Designing a minibinder against a polymerase beta nucleotidyltransferase domain

The surface covered by the binder consisted of an exposed helix, with both hydrophobic and charged side chains, and neighbouring strands and loops rich in acidic residues. It belonged to a polymerase beta nucleotidyltransferase domain-containing protein from Cyanophyceae.

Target sequence: MNNFQQFQSNSAQKPITNFPHSQLATYRETAKTNLQKSQIQRAQRREKAWQLVEVATSLLKEKFRATKVMVFGSLLEQDRFNLWSDIDIAAWGISPEDTFQAIGEVRELDETIEINLVDVETCQSELLENILLKGKVM

Starting binder sequence: DELREELLQRLRELYRAAISMAQNASPDAVREFARHARAFARRLLRSGDARLRHKAERALSFLDNIFRLRRRLQRARDDDDDQ

Structure prediction before any mutation:
Amino acid sequence: MNNFQQFQSNSAQKPITNFPHSQLATYRETAKTNLQKSQIQRAQRREKAWQLVEVATSLLKEKFRATKVMVFGSLLEQDRFNLWSDIDIAAWGISPEDTFQAIGEVRELDETIEINLVDVETCQSELLENILLKGKVM
Amino acid sequence: DELREELLQRLRELYRAAISMAQNASPDAVREFARHARAFARRLLRSGDARLRHKAERALSFLDNIFRLRRRLQRARDDDDDQ
């Protein structure tokens, strides 16, 4: 039990609260439990995101004939992929005529996790440099 | 929370509309859509909600990228017609 030390004294120095030590320990345990639930939710979302990356990679390579697929952005950094983060995917070799459809189909793979497909042949060069330096080839 | 979810849903609809407009619509329709879509996303950048600001930034980047792709496709078609 993690005691809350600010009640070391019930003297006249402080107003007496309705929170005896046992109640304060209960509140601290509730806060700890909520933090753990949030960490579990983020871990579960990150695991699902990697599963979606596998599905998206197969879709891009097999249907849209992508020659190279990379993941980049917050998914590669455990502490940055939170409950509203997007999956960021870059692809090479998709025909311009198919790229709009590929962007759309990738975004529709899941209702809750957004997947942003970047066509590297039309993206800004600064973004491409970052993808090549920090991205992960799939 | 209900307002946040409504605005997030409008962003999802914006993405779908932007893809369709970039792929199928006339130049005038695209310009009008892009003006309104960017205005909406810029309004969300001023939100006090960090999630909405993040999603607005992503949406603005997406609009820039999708319409850059459209312009590239249009230019390639114009070059082929000149052959």
């Amino acid at each position: 039990m993690n005691n809350f030390q600010q009640f070391q004294s019930n003297s006249a120095q402080k107003p007496i609260t309705n929170f005896p030590h046992s109640q304060l320990a209960t509140y601290r345990e509730t806060a700890k439990t909520n933090l753990q639930k949030s960490q579990i939710q983020r871990a579960q979302r990150r695991e699902k995101a990697w599963q979606l990356v596998e599905v998206a990679t197969s879709l891009l390579k097999e249907k849209f004939r992508a020659t190279k697929v990379m993941v980049f952005g917050s998914l590669l950094e455990q502490d940055r992929f939170n409950l509203w983060s997007d999956i960021d995917i870059a692809a090479w070799g998709i025909s311009p005529e198919d790229t709009f459809q590929a962007i759309g189909e990738v975004r529709e793979l899941d209702e809750t996790i957004e997947i942003n497909l970047v066509d590297v042949e039309t993206c800004q060069s600064e973004l491409l440099e970052n993808i090549l330096l920090k991205g992960k080839v799939m | 929370d209900e307002l946040r979810e409504e605005l997030l849903q409008r962003l999802r609809e914006l993405y779908r509309a932007a893809i369709s407009m970039a792929q199928n619509a006339s130049p005038d329709a695209v310009r009008e859509f892009a003006r309104h879509a960017r205005a909406f996303a810029r309004r969300l950048l001023r939100s006090g909600d960090a999630r909405l600001r993040h999603k607005a930034e992503r949406a603005l980047s997406f609009l820039d990228n999708i319409f850059r792709l459209r312009r590239r496709l249009q230019r390639a078609r114009d070059d082929d017609d000149d052959q």

The 83-residue binder met this surface with its first and third helices. Below, residues numbered 84 or higher are the target's, and lower numbers are the binder's. All structures were predicted, and every effect comes from a computed assessment of the interface rather than a measurement.

1. The mutation evaluated was R51Q, and the resulting variant was predicted to bind more tightly than the starting design. In the third helix, Gln51 lay against the target's loop residue Trp84, as arginine had. Farther along, Leu69 gained a contact with the target's Thr122. The local contacts did not explain the improvement, but a positive charge appeared unnecessary here. R51Q was carried forward.

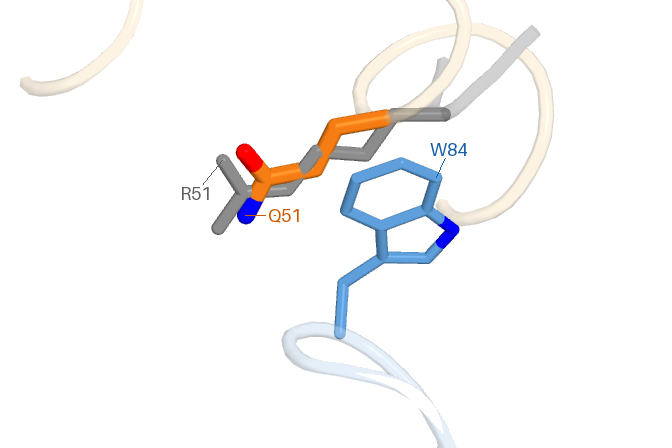
R51Q beside Trp84, with the old side chain in gray, the new one in orange and the target's residue in blue. The close-ups each come from a single predicted structure, whose polar contacts are dashed; the description keeps to bonds found in a majority of the models.

2. According to the prediction, the D1S/L69A variant bound better than the best design so far. Position 1, in a loop, made no lasting contact either way. In the third helix, Ala69 gave up leucine's contact with the target's Thr99 but kept Phe100 and Thr122, while Arg68 gained Cys123 and Leu73 gained Thr99. A smaller side chain may have let the helix settle closer. Both mutations were kept.

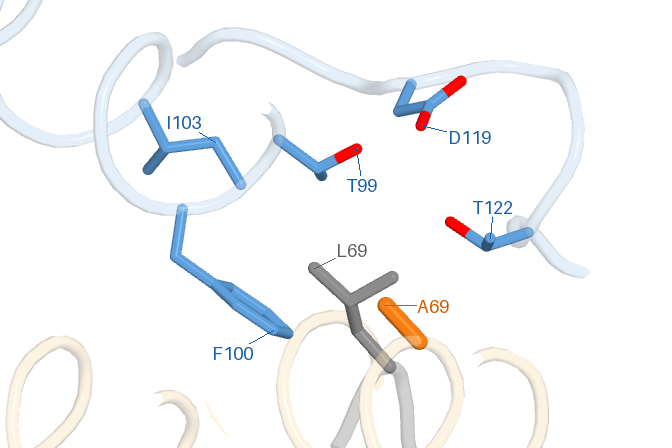
L69A with target residues Thr99, Phe100 and Thr122.

3. R12K with L73Y left the modelled hold on the target tighter than that of the best design so far. In the first helix, Arg12 had only grazed the target's Glu111 and Glu114, whereas Lys12 hydrogen-bonded to the Glu111 backbone. In the third, Tyr73 retained leucine's contacts with Pro96, Thr99 and Phe100, reached Thr122 and hydrogen-bonded to Asp119. A ring tipped with a hydroxyl suits such a boundary between hydrophobic and acidic surface, although either mutation could have supplied the gain. Both were kept.

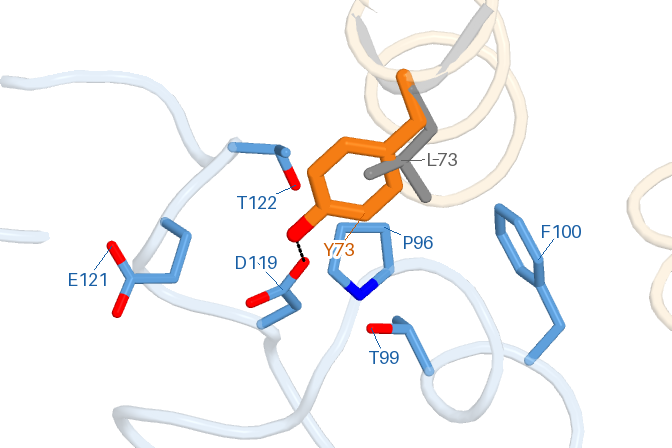
L73Y with target residues Pro96, Thr99, Phe100, Asp119 and Thr122.

4. The Y15D variant's predicted affinity decreased relative to the best design so far. Tyr15, in the first helix, had rested against the target's Arg107. Aspartate kept that contact and added a salt bridge, but also sat near the negatively charged Glu114. Repulsion and loss of the tyrosine side chain probably outweighed the new ion pair, and the mutation was dropped.

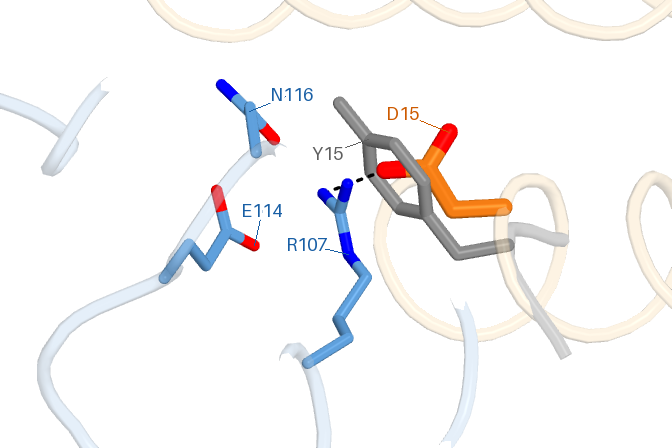
Y15D with target residues Arg107, Glu114 and Asn116.

5. H54F and R77F were evaluated together, giving a binder predicted to be about as tight as the best design so far. Both lay in the third helix. Phe54 kept histidine's contact with the target's Trp84 and added Ser85, while Phe77 merely brushed Pro96, where arginine had made no stable contact. The added hydrophobic surface brought no evident benefit, and neither mutation was kept.

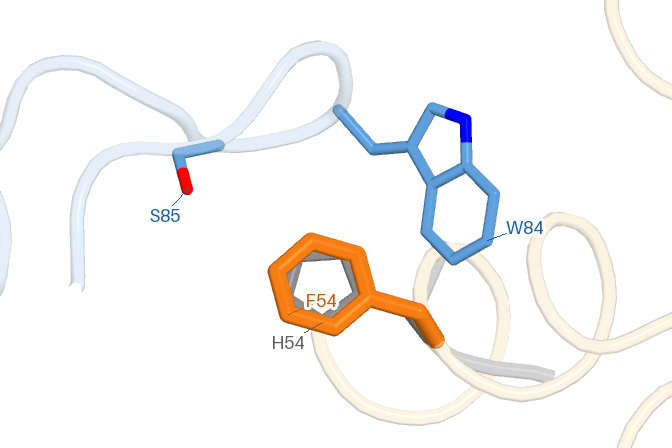
H54F with target residues Trp84 and Ser85.

6. By the prediction, the Q23A/H54F variant bound much like the best design so far. Phe54 again touched the target's Trp84 and Ser85, and Ala23 in the first helix met Phe100 as glutamine had. This suggested that the glutamine amide contributed little. Neither mutation was adopted.

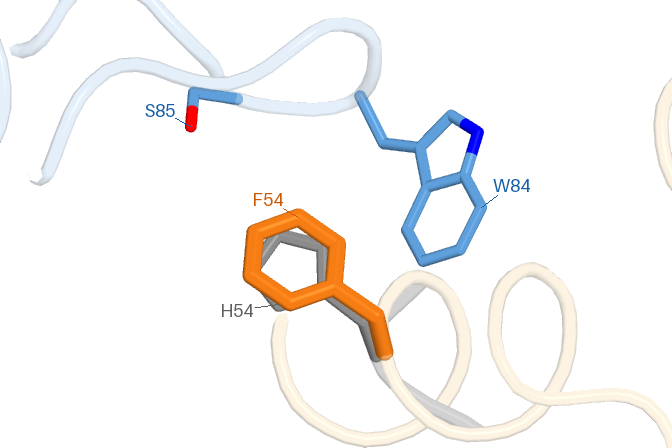
H54F beside the target's Trp84 and Ser85.

7. Y15F with R68A left the computed hold far looser than that of the best design so far. Phe15 still lay against the target's Arg107. In the third helix, however, Ala68 lost arginine's hydrogen bond to the Thr122 backbone and its contacts with Cys123 and Gln124. Releasing that target loop was a plausible cause, but the missing Tyr15 hydroxyl could also have mattered. The pair was discarded.

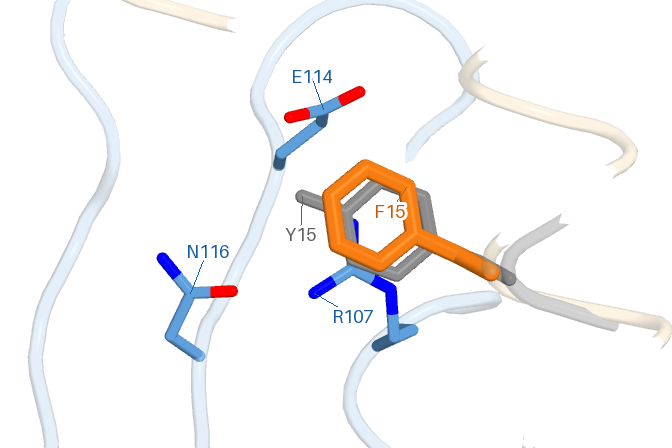
Y15F with target residues Arg107, Glu114 and Asn116.

8. The R58H/Y73F variant's expected affinity fell far below that of the best design so far. Arg58, in the third helix, had formed salt bridges with the target's Asp86 and Asp88; the shorter, mostly neutral histidine instead hydrogen-bonded to Asn116. Phe73 touched Pro96 and Glu97 but lost Thr99, Phe100, Thr122 and the hydrogen bond to Asp119. Both mutations removed partners for target aspartates, so their effects could not be separated. Neither was kept.

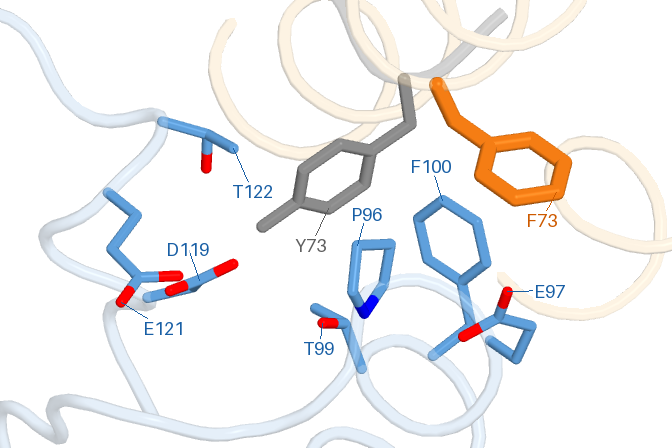
Y73F with target residues Pro96, Glu97, Thr99, Phe100, Asp119 and Thr122.

9. The next mutation evaluated, F62M, gave a binder predicted to be looser than the best design so far. Phe62, midway along the third helix, had pressed against the target's Ile103, whereas methionine lay against the polar Asn116. The flexible chain apparently could not replace the ring's hydrophobic contact, and Phe62 was retained.

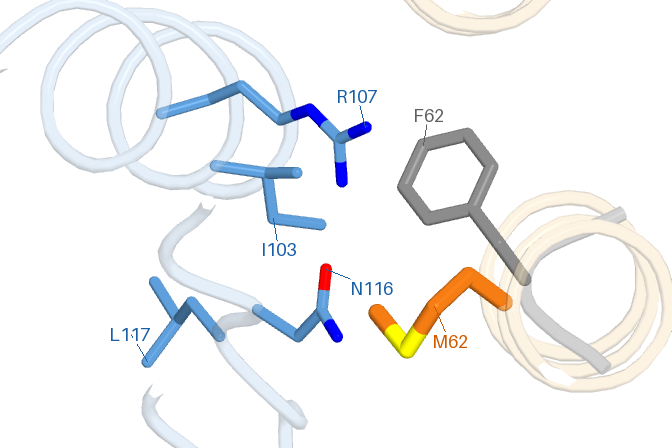
F62M with target residues Ile103 and Asn116.

10. According to the prediction, the A69L variant bound worse than the best design so far. Restoring leucine added the target's Thr99 to the contacts with Phe100 and Thr122, but Arg68 lost its hydrogen bond to the Thr122 backbone. This reversal isolated position 69 and suggested that bulk there disturbs a neighbour's interaction. Ala69 stayed.

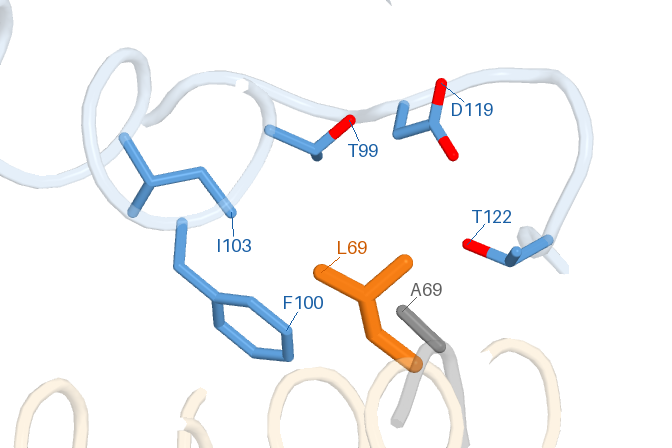
A69L with target residues Thr99, Phe100 and Thr122.

11. I66L with Y73L left the modelled hold looser than that of the best design so far. Leu66, in the third helix, met the target's Phe100 as isoleucine had. Leu73 kept only Pro96, losing tyrosine's wider packing and its bond to Asp119, and Arg68 lost its bond to Thr122. The contacts pointed toward position 73, though a cost from I66L was not excluded. Both were dropped.

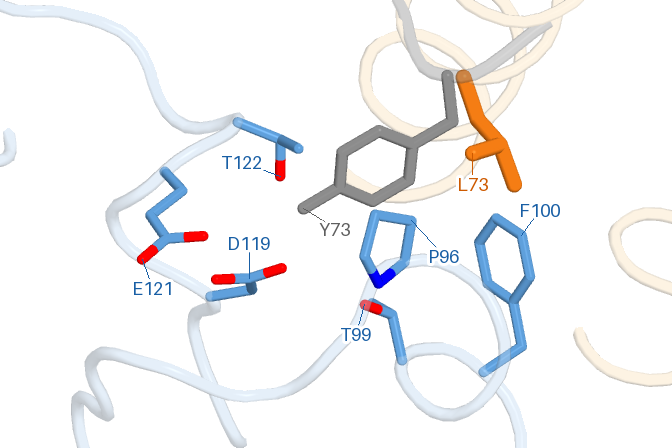
Y73L with target residues Pro96, Thr99, Phe100, Asp119 and Thr122.

12. The I19M/H54L variant's predicted affinity decreased sharply from that of the best design so far. Ile19, in the first helix, had contacted the target's Phe100 and Ile103, and His54 had lain against Trp84. The variant could not be placed reliably on the target, so no new contacts were available to explain the loss. It was set aside.

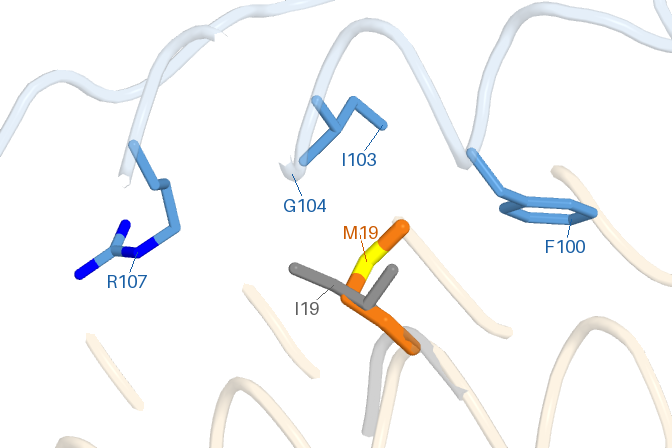
I19M with target residues Phe100, Ile103, Gly104 and Arg107.

13. I66R and R68I, evaluated together, gave a binder predicted to be far looser than the best design so far. Its position on the target was uncertain. The pair put a charge where Ile66 had met the target's Phe100 and removed the arginine that bonded to Thr122. Either change might have been costly, and neither was kept.

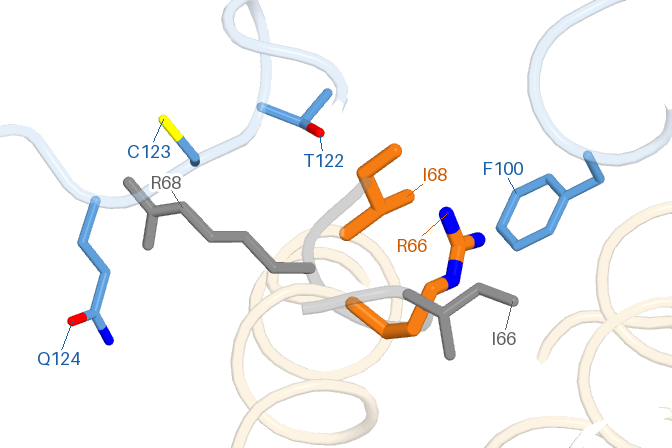
I66R and R68I with target residues Phe100, Thr122, Cys123 and Gln124.

14. In the prediction, the Q23Y/F62H variant bound far worse than the best design so far. No dependable binding arrangement emerged. Tyrosine may have crowded the target's Phe100, which Gln23 had touched, or histidine may have been too polar to replace Phe62 against Ile103. The variant was discarded.

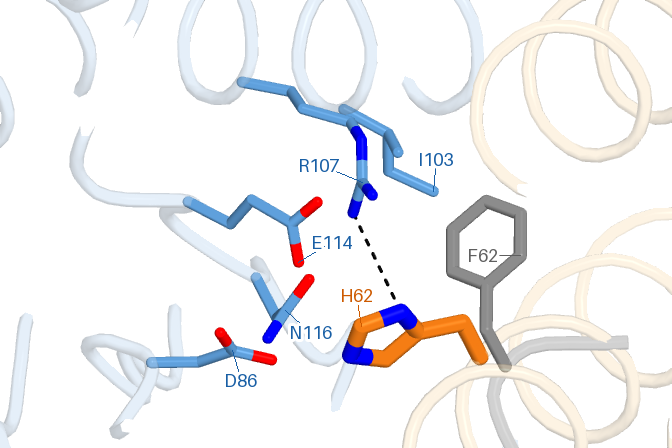
F62H with target residues Ile103, Arg107 and Asn116.

15. A22Y with A69Q left the computed hold much looser than that of the best design so far. Tyr22, in the first helix, still touched the target's Phe100, and Gln69 added Thr99 and Asp119 to alanine's contacts. Arg72 gained salt bridges with Asp119 and Glu121, but Phe62 lost Ile103, and Tyr73 lost Thr99 and its bond to Asp119. Enlarging the two alanines seemed to displace interactions worth more than those created. Neither mutation was kept.

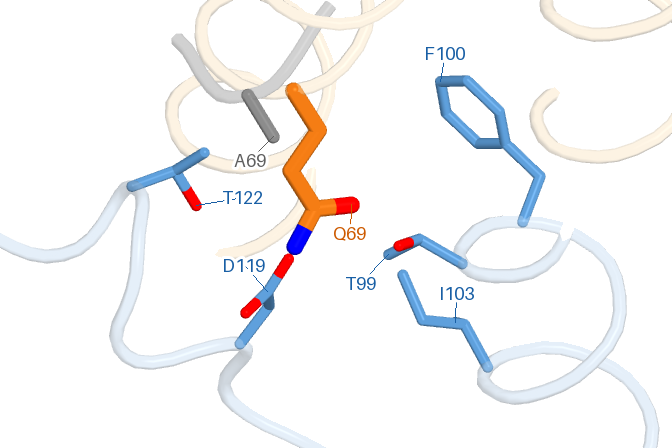
A69Q with target residues Thr99, Phe100, Asp119 and Thr122.

16. The Y15F/A22K variant's expected affinity decreased greatly against the best design so far. Phe15 kept the target's Arg107, but Lys22 only skimmed Phe100, against which alanine had packed, and the binder shifted. Ile19 lost Phe100 and Ile103, and Ala69 lost Thr122. New contacts from Asn65 to the Leu117 backbone, Ile66 to Ile103 and Arg68 to Thr122 did not compensate. A long, charged side chain probably fitted poorly beside Phe100, although Y15F was never tested alone. Both were dropped.

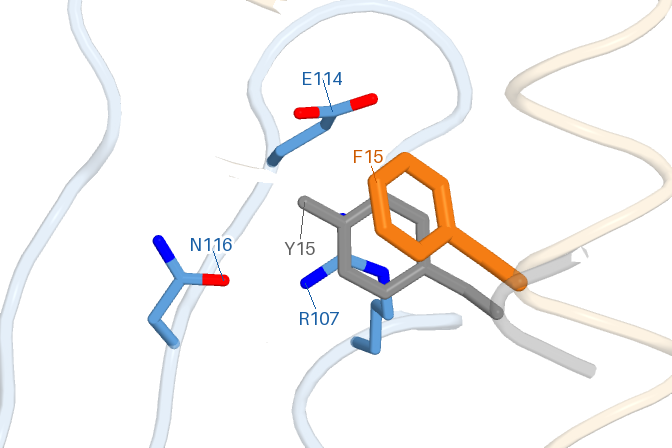
Y15F beside the target's Arg107, Glu114 and Asn116.

The best design overall was variant 3, carrying D1S, R12K, R51Q, L69A and L73Y. It was predicted to bind far better than the starting design, and its interface was modelled with confidence.

Final binder sequence: SELREELLQRLKELYRAAISMAQNASPDAVREFARHARAFARRLLRSGDAQLRHKAERALSFLDNIFRARRRYQRARDDDDDQ

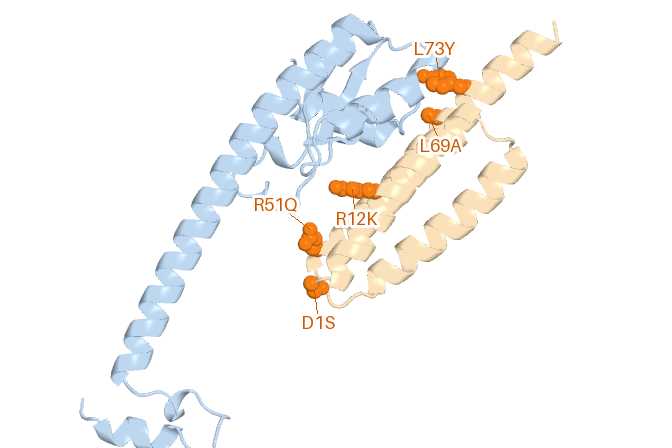
The whole final complex, with the target in pale blue, the binder in pale orange and side chains that differ from the start as orange spheres.

For this target, the predictions favored a closely fitted hydrophobic centre over Phe100 and Ile103, formed by the binder's Ile19, Phe62 and Ile66 with small alanines at 22 and 69. Around it, they favored Tyr73 reaching the target's Asp119, Arg68 holding the Thr122 loop, Tyr15 against Arg107 and neutral Gln51 beside Trp84. Basic binder side chains lined the acidic rim: Lys12 at the Glu111 backbone, Arg16 at Glu108, Lys55 at Asp86 and Glu114, and Arg58 at Asp86 and Asp88. Single mutations supported the choices at 15, 51, 62 and 69; the others rested on paired mutations or contacts alone.

The predictions tolerated Ala23, Phe54 and Phe77 in the pairs tried, without gain. They disfavored aspartate at 15, methionine at 62 and bulk at 69 and, less certainly, charge or crowding beside the target's Phe100 and the replacement of Arg58, Arg68 or Tyr73.